The binder covered a discontinuous surface of a thiol:disulfide interchange protein. It comprised a helix end and loop near the N-terminus, neighbouring strands, a loop rich in glycine, valine and threonine, and a helix nearer the C-terminus. All structures and effects described here came from prediction, and none was measured.

Target sequence: MLKKLLLALCIGGLSLSACAAENDAAPVAGPAVTPAAQQMVRQAIKSLAANVEVDSIEPAPMPGFYQVIAAGQMLYVSTDGKYAMHGDVLDLQSKRNLGDDAWARFRKAELAKVPASERIVFAPPNPKYTISVFTDVNCGFCRALHEHVAAFNKEGIAVEYLAWPREGVVTTAGRPTPTYTEMVSVWCAKDRKAAFTAAKEGRAPAPATCTNPVKDQFNLGVKLGVNGTPAIYGPDGRVLGGYVTPEQLLQALKQGG

Starting design, a three-helix minibinder of 63 residues: DIMSFEEFKEFLRDLVRKHNISEDEAEFLYDYGEELYRMYRNERALFQRFLLSFVLEVLRERR

Predicted complex (target, then binder):
């Protein structure tokens, strides 16, 4: 009687429970980015392609690498500086591209340096969300997006436009592109919002020149990986898409990424 | 501060030499690379993007 009770009491979980815990290895990131690591990565990129600037260096989402943004592209440089990889790093469980987080941080930081006075802003009085939009006034999808700006504002979304003439700033002959010249006239107009909306509706702005941010904003877009318009970024620097409806945009903003 | 056309041609020659690219492939790369240089020489950010993409494509396309 006592022997059967001792068997039931002695035992159950004692030695078996102690073994449960330790086989779940978390992935480890690459090492911290010291000044020496920055110099090494810049030299590695220079050895690959001279005159290419490195824009961002972070620990990679896996060991043994730095995650590098240069010239609008993502590269992975080994910690010894001897190897570079070009491609995507996919999390095999979530299927997520792990480079997207680095892009979002980089875009957020760079966009934060652009003053509101250099943007063309369409905002409600107390916006819930602010989006950054690289735009071309002659792009069909950019025009379609701007037709919804009042609906975006009604939903509490501020829309802040940055210039991105799709044909670039200069032709191969070295002359200003027509779209660049038009967008300079918009940014230099006395009433930029009215000139911008008119240009989106196909009405050429009055010719104007001034000290303006159009070229710098175009070059910023290239650095941030813009390759078409509209390019829509959320407050966190996340890509929200090309053309989106007000409903699609609001859903994306509510999800937070 | 993009490289000059002469510096770019030297870069192409070094790329060909370093990777043992055949004379026939080298002629194609010189013609193609010089066309892209003329296309982007006036836009520093696009030139840097082209240059990096061009090098990565050349290294991937080894025969």
């Amino acid at each position: 009687m006592l022997k059967k009770l001792l068997l039931a009491l002695c035992i159950g979980g004692l030695s078996l429970s102690a073994c449960a815990a330790e086989n779940d290895a978390a992935p480890v990131a690459g090492p911290a980015v010291t000044p020496a690591a920055q110099q090494m990565v810049r030299q590695a990129i220079k050895s690959l392609a001279a005159n290419v600037e490195v824009d961002s260096i972070e620990p990679a989402p896996m060991p043994g690498f730095y995650q590098v943004i240069a010239a609008g592209q993502m590269l992975y440089v080994s910690t010894d500086g001897k190897y570079a990889m070009h491609g995507d790093v996919l999390d095999l469980q979530s299927k997520r591209n792990l480079g997207d987080d680095a892009w979002a941080r980089f875009r957020k930081a760079e966009l934060a340096k652009v003053p509101a006075s250099e943007r063309i802003v369409f905002a409600p009085p107390n916006p819930k969300y602010t989006i950054s939009v690289f735009t071309d006034v002659n792009c069909g999808f950019c025009r379609a997006l701007h037709e919804h700006v009042a609906a975006f504002n009604k939903e509490g979304i501020a829309v802040e436009y940055l210039a991105w003439p799709r044909e670039g700033v200069v032709t191969t002959a070295g002359r200003p592109t027509p779209t660049y010249t038009e967008m300079v006239s918009v940014w230099c107009a006395k009433d930029r919002k009215a000139a911008f909306t008119a240009a989106k509706e196909g009405r050429a702005p009055a010719p104007a020149t001034c000290t303006n941010p159009v070229k710098d904003q175009f070059n910023l877009g290239v650095k941030l990986g813009v390759n078409g318009t509209p390019a829509i970024y959320g407050p966190d620097g996340r890509v929200l898409g090309g053309y989106v409806t007000p409903e699609q945009l609001l859903q994306a903003l509510k999800q937070g990424g | 501060d993009i490289m000059s056309f002469e510096e770019f041609k030297e870069f192409l020659r070094d790329l060909v030499r370093k990777h043992n690219i055949s004379e026939d492939e080298a002629e194609f790369l010189y013609d193609y690379g010089e066309e892209l240089y003329r296309m982007y020489r006036n836009e520093r950010a696009l030139f840097q993007r082209f240059l990096l993409s061009f090098v990565l494509e050349v290294l991937r396309e080894r025969r």

Each step made replacements in the template, the best binder up to that point.

## Step 1

Under Lys18His and Val55Ala, the predicted interface became weaker. In the template, Lys18 of helix 1 had no steady target contact, whereas Val55 of helix 3 rested against target Leu48. The variant could not be placed with confidence. Alanine may have been too small to cover that leucine, but the replacements were not separated.

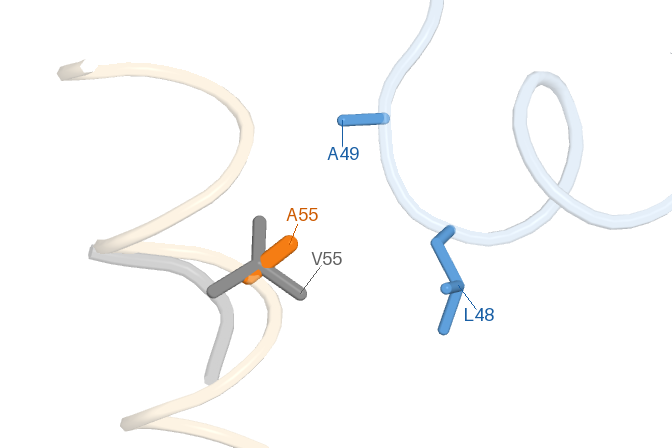
Val55Ala beside target Leu48 and Ala49, with the old side chain gray, the new one orange and target residues blue. Dashes in these pictures mark polar contacts in a single prediction; the text counts only contacts that most of the models share.

## Step 2

Tyr32Asn with Glu43Gln amounted to a large upgrade in predicted binding and became the template. Position 32, in helix 2, made no steady target contact before or after. In the loop preceding helix 3, Gln43 lay along target Gly168, Val169 and Val170 as glutamate had, keeping the hydrogen bond to the Val169 backbone but losing that to Val170. A neutral amide may have been easier to bury there than a charge, although neither replacement was isolated.

Elsewhere, binder Phe11 gained contact with target Ala50 and Asn51, and binder His19 bonded to the target Leu48 backbone. Binder Arg41 lost its hydrogen bond to target Thr172, and binder Arg44 its salt bridge to target Glu53.

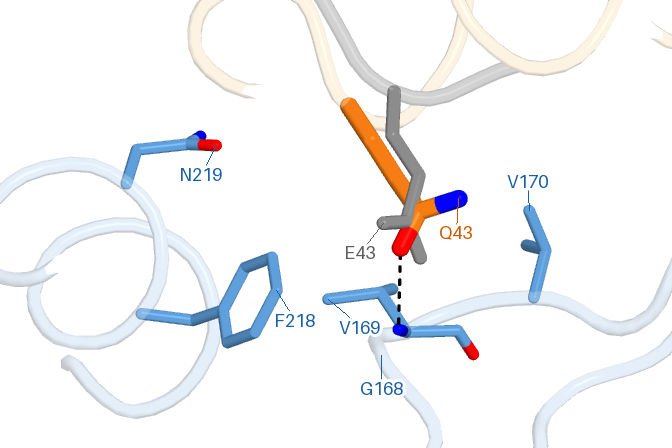
Glu43Gln with target Gly168, Val169, Val170, Phe218 and Asn219.

## Step 3

Binding was modelled for Gln43Ser with Leu46Ile, which hurt it greatly. Gln43 had lined the target's Gly168–Val170 loop, and Leu46 of helix 3 had touched target Phe218. No reliable complex emerged. Serine may have been too short to span the loop, or isoleucine's branching near the backbone may have disturbed the helix.

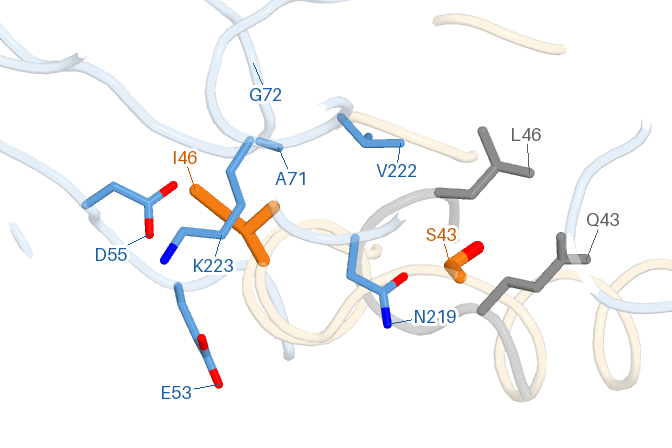
Gln43Ser and Leu46Ile overlaid on the template pose, with target residues including Ala71, Asn219 and Val222.

## Step 4

On this prediction, Met3Val with Tyr40Val made binding weaker. Met3, near the binder's N-terminus, and Tyr40, in helix 2, had only grazed target Asn51, and neither smaller valine kept a steady contact. Binder Leu52 lost contact with target Gln73, while binder Arg44 regained its salt bridge to target Glu53 and binder Phe47 met target Asn51. These mixed shifts did not clearly explain the decline.

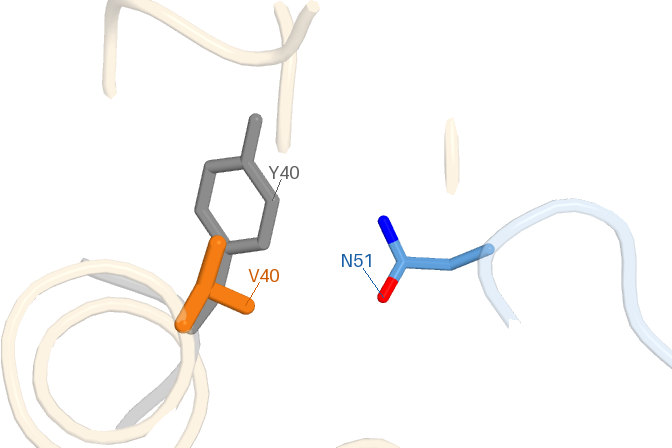
Tyr40Val beside target Asn51.

## Step 5

Within the binder, Arg38Tyr and Asn42Asp, both in helix 2, increased predicted affinity and were carried forward. Arg38 had bonded to the target Thr172 backbone and touched Ala173; tyrosine gave up the bond and lay against Ala173 and Gly174, small residues that suit a flat ring. Asp42 kept asparagine's contact with target Val170 and added a salt bridge to target Lys215. Either replacement could have supplied the gain, which came despite binder Leu52 losing contact with target Gln73.

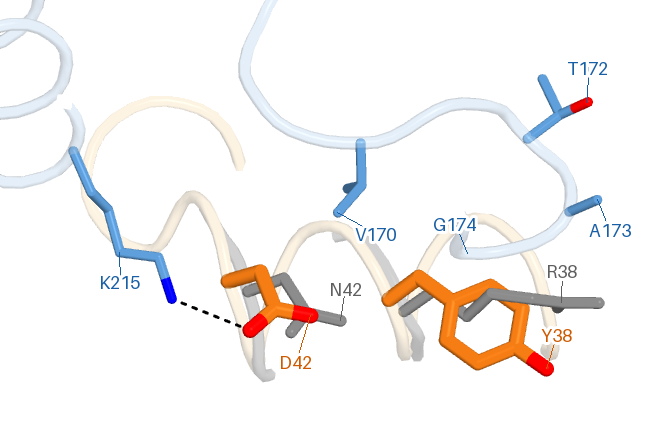
Arg38Tyr and Asn42Asp with target Val170, Thr172, Ala173, Gly174 and Lys215.

## Step 6

The effect of Arg44Tyr with Ala45Gly on computed binding, judged against the template, was a large reduction. At the start of helix 3, the backbones of both original residues had hydrogen-bonded to target Asn219, and Ala45 had fitted against Asn219 and Val222. The variant's position was uncertain. Glycine removed a methyl group and may have loosened this turn, though the bulky tyrosine could also have contributed.

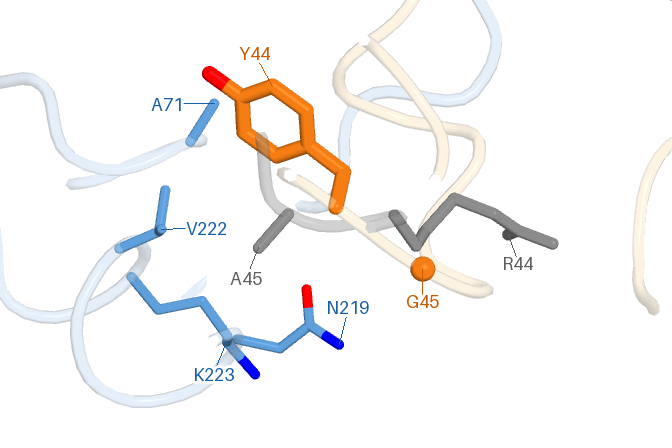
Arg44Tyr and Ala45Gly overlaid on the template pose, with target Ala71, Asn219, Val222 and Lys223.

## Step 7

Under Ser4Thr, Ala45Pro and Leu46Arg, the modelled interface became much weaker. Ser4, near the N-terminus, had made no steady contact, Ala45 had bonded to target Asn219, and Leu46 had touched target Phe218 and Val222. No dependable arrangement was found. Proline lacks a backbone amide hydrogen, so it may have broken the link to Asn219, but this step could not apportion the loss.

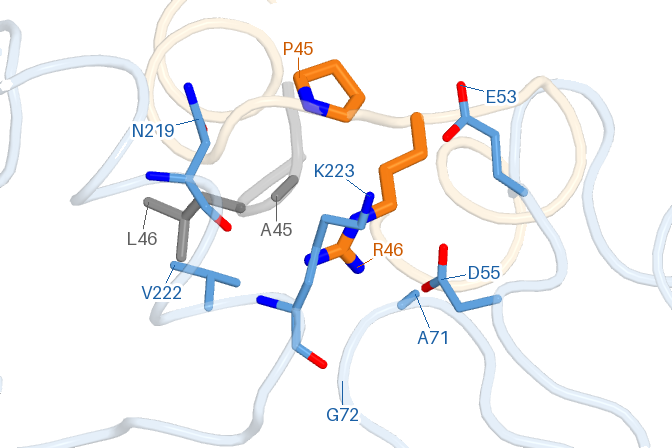
Ala45Pro and Leu46Arg overlaid on the template pose, with target residues including Asn219, Val222 and Lys223.

## Step 8

Leu15Ile with Arg41Ile represented a large downgrade in predicted binding. Leu15 of helix 1 had only brushed target Leu48, and Arg41 of helix 2 was similarly marginal at target Gly174. Such light contacts did not explain why the variant lacked a credible placement. Isoleucine favours helices less than either original residue, so the binder's own fold may have suffered.

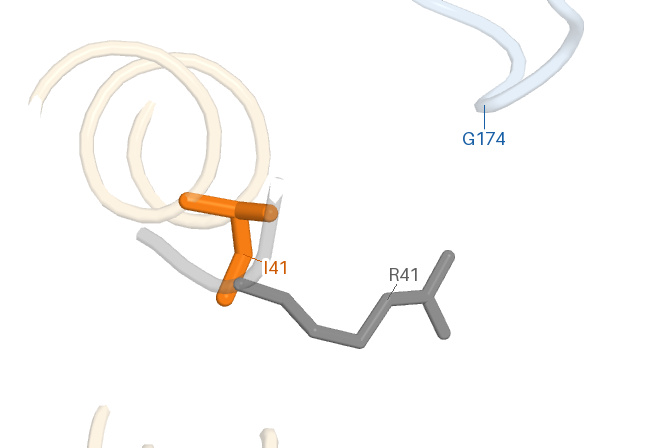
Arg41Ile overlaid on the template pose, beside target Gly174.

## Step 9

Binding was computed for Gly33Ala, Ala45Pro and Leu46Arg, which together hurt it severely. Gly33 of helix 2 had no steady target contact, while Ala45 and Leu46 had seated helix 3 against target Phe218, Asn219 and Val222. The complex was again poorly defined. The resemblance to step 7 suggested a cause within the shared pair at positions 45 and 46.

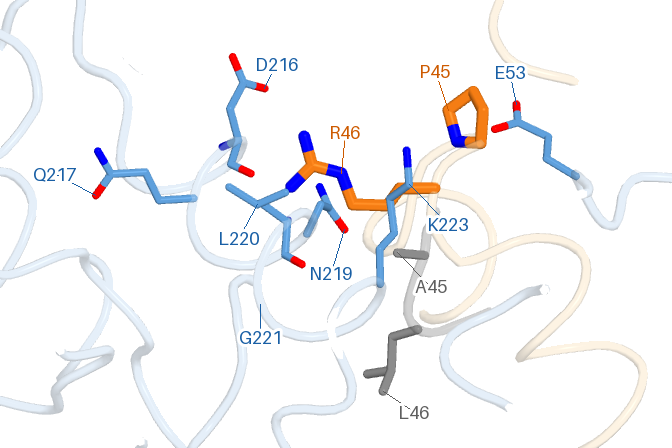
Ala45Pro and Leu46Arg overlaid on the template pose, with target residues including Gln217, Asn219 and Lys223.

## Step 10

On this prediction, Lys18His with Ala45Pro made binding far weaker. In the current template, Lys18 touched target Ser47, and Ala45 sat against target Asn219 and Val222. The variant had no trustworthy orientation. Proline had now accompanied a large loss even with Leu46 intact, strengthening the inference that position 45 needed its backbone amide and a close fit.

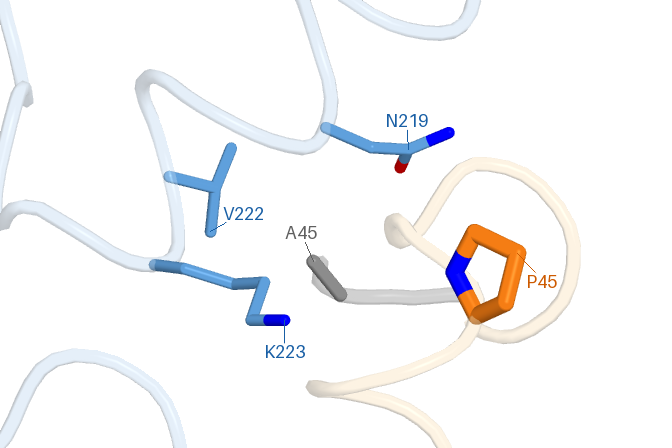
Ala45Pro overlaid on the template pose, with target Asn219, Val222 and Lys223.

## Step 11

Within the binder, Lys18His, Glu35Ala and Leu46Arg increased predicted affinity, giving a new template. Where lysine had simply touched target Ser47, His18 hydrogen-bonded to its backbone. Ala35 of helix 2 kept glutamate's contact with target Thr172 without the charge. Arg46 retained target Phe218, whose ring can accommodate an arginine alongside it, but lost Val222. Binder Leu52 also regained target Gln73.

No single replacement could be credited. However, His18 and Arg46 were evidently tolerated here, which pointed to Val55Ala in step 1 and Ala45Pro in steps 7, 9 and 10 as the likelier liabilities.

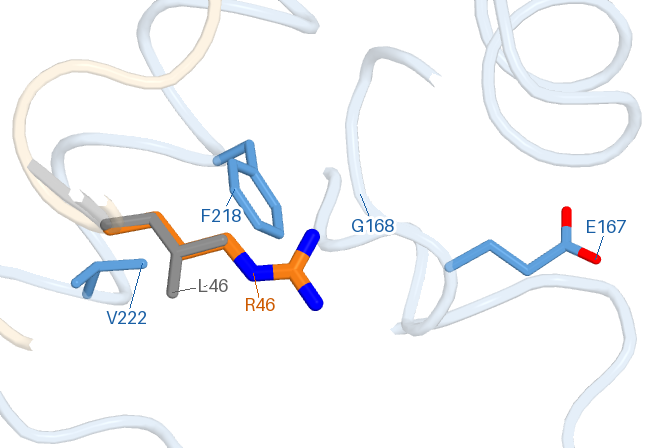
Leu46Arg with target Glu167, Gly168, Phe218 and Val222.

## Step 12

The effect of Gln43Asn, Arg49Ile and Leu56Ser on modelled binding, relative to the template, was a large reduction. Gln43 had contacted the target's Gly168–Val170 loop and Phe218. In helix 3, Arg49 had reached across target Ala71 and Val222 to bond with the Val226 backbone, and Leu56 had covered target Leu75 and His86. The variant was not convincingly placed. Asparagine shortened the reach, isoleucine offered no side-chain hydrogen bond and serine removed nonpolar surface; any of these might have mattered.

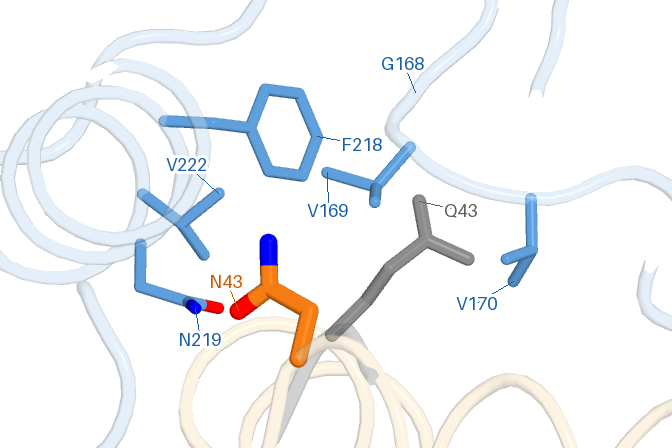
Gln43Asn overlaid on the template pose, with target residues including Gly168, Val169, Val170 and Phe218.

## Step 13

Under Leu51Lys and Arg60Ala, both in helix 3, the computed interface became much weaker. Leu51 had nestled against target Ala49 and Val52, whereas Arg60 had no steady target contact. The variant's contacts could not be assigned reliably. Losing leucine's fit on this nonpolar patch, and introducing a charge there, seemed the likelier cause.

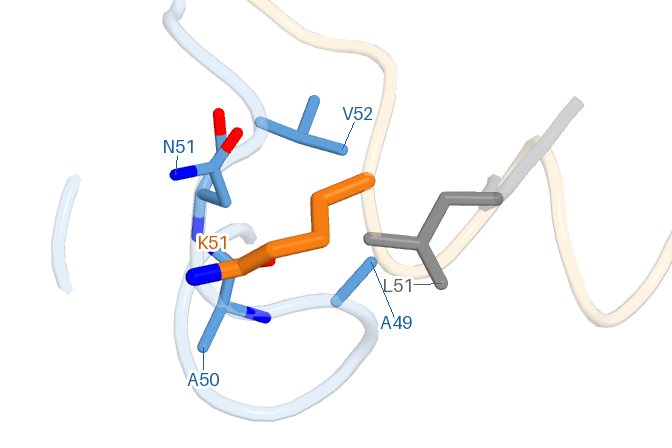
Leu51Lys overlaid on the template pose, with target Ala49, Ala50, Asn51 and Val52.

## Step 14

Leu51Ala with Leu59Gln amounted to a large downgrade in expected binding. Leu51 had covered target Ala49 and Val52, and Leu59, late in helix 3, had just reached target Leu48. No well-supported complex resulted. Alanine was nonpolar but probably too small to fill leucine's space, although the polar glutamine may have added to the loss.

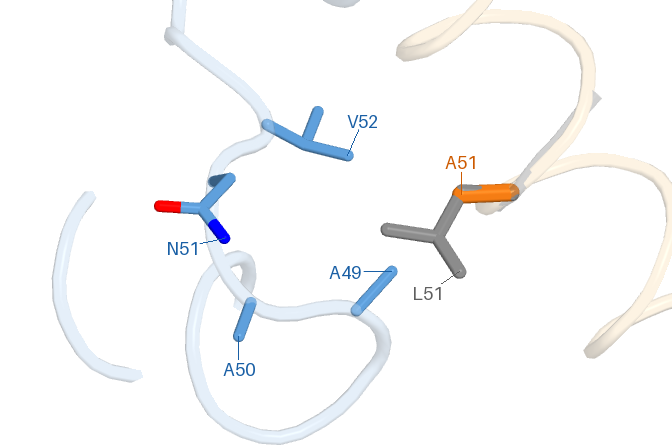
Leu51Ala with target Ala49, Ala50, Asn51 and Val52.

## Step 15

Binding was predicted for Asp42Gln with Arg49Gln, which hurt it greatly. Asp42 had touched target Val170 and paired with Lys215, while Arg49 had bonded to the target Val226 backbone. The variant's placement remained in doubt. Glutamine could not form the salt bridge and was shorter than arginine. Since neutral Asn42 had served in earlier templates, the loss at position 49 was perhaps the more serious.

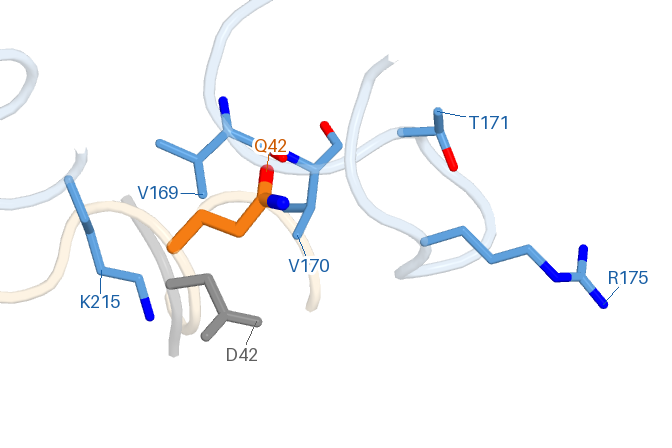
Asp42Gln overlaid on the template pose, with target residues including Val170, Arg175 and Lys215.

## Step 16

On this prediction, Leu51Phe with Leu52Phe made binding far weaker. In the middle of helix 3, Leu51 had met target Ala49 and Val52, and Leu52 had sat among target Leu48, Ala71 and Gln73. The variant could not be positioned with any certainty. The rings preserved nonpolar character but may have been too large and rigid. Together with steps 13 and 14, this suggested that shape mattered as well as hydrophobicity.

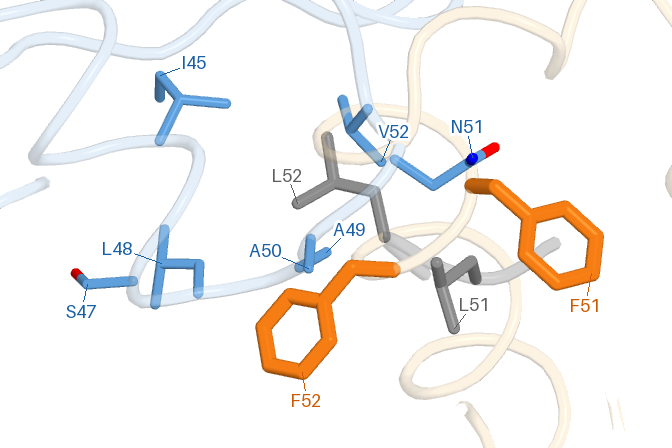
Leu51Phe and Leu52Phe overlaid on the template pose, with target residues including Leu48, Ala49 and Val52.

## Final design and target preferences

The best design was that of step 11: DIMSFEEFKEFLRDLVRHHNISEDEAEFLYDNGEALYYMYRDQRARFQRFLLSFVLEVLRERR

It carried Lys18His, Tyr32Asn, Glu35Ala, Arg38Tyr, Asn42Asp, Glu43Gln and Leu46Arg. Its interface was modelled with confidence, and its predicted binding was far better than that of the starting design.

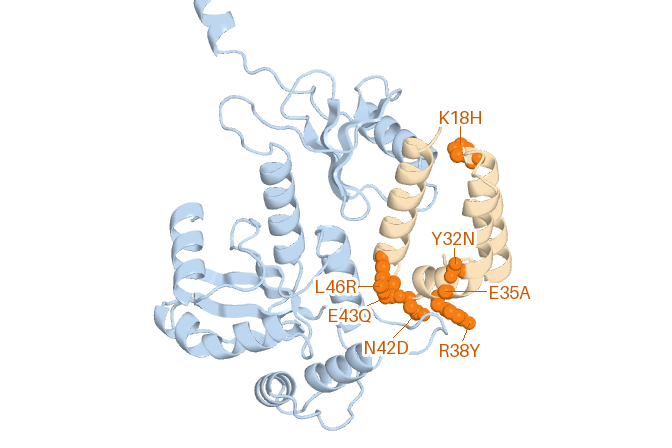
The whole final complex, with the target pale blue, the binder pale orange and side chains differing from the start as orange spheres.

Because replacements always came in groups, the preferences at individual positions remained inferences. The predictions favoured an aliphatic face on helix 3, with leucines at 51, 52 and 56 and valine at 55, covering target Leu48, Ala49, Val52, Ala71 and Leu75. They also favoured a small alanine at 45 against target Asn219 and Val222, a long glutamine at 43 along target Gly168–Val170, and arginine at 49 reaching the target Val226 backbone. Binder Gln48 and Ser53 supplied hydrogen bonds to target Asn51 and Gln73 but were never varied.

The margins allowed more change. The favoured combination placed histidine at 18 by target Ser47, alanine at 35 by Thr172, tyrosine at 38 over Ala173 and Gly174, aspartate at 42 opposite Lys215, and arginine at 46 on Phe218. The predictions argued for avoiding proline or glycine at 45, shorter side chains at 43 and 49, and smaller, charged or aromatic replacements in the aliphatic face of helix 3.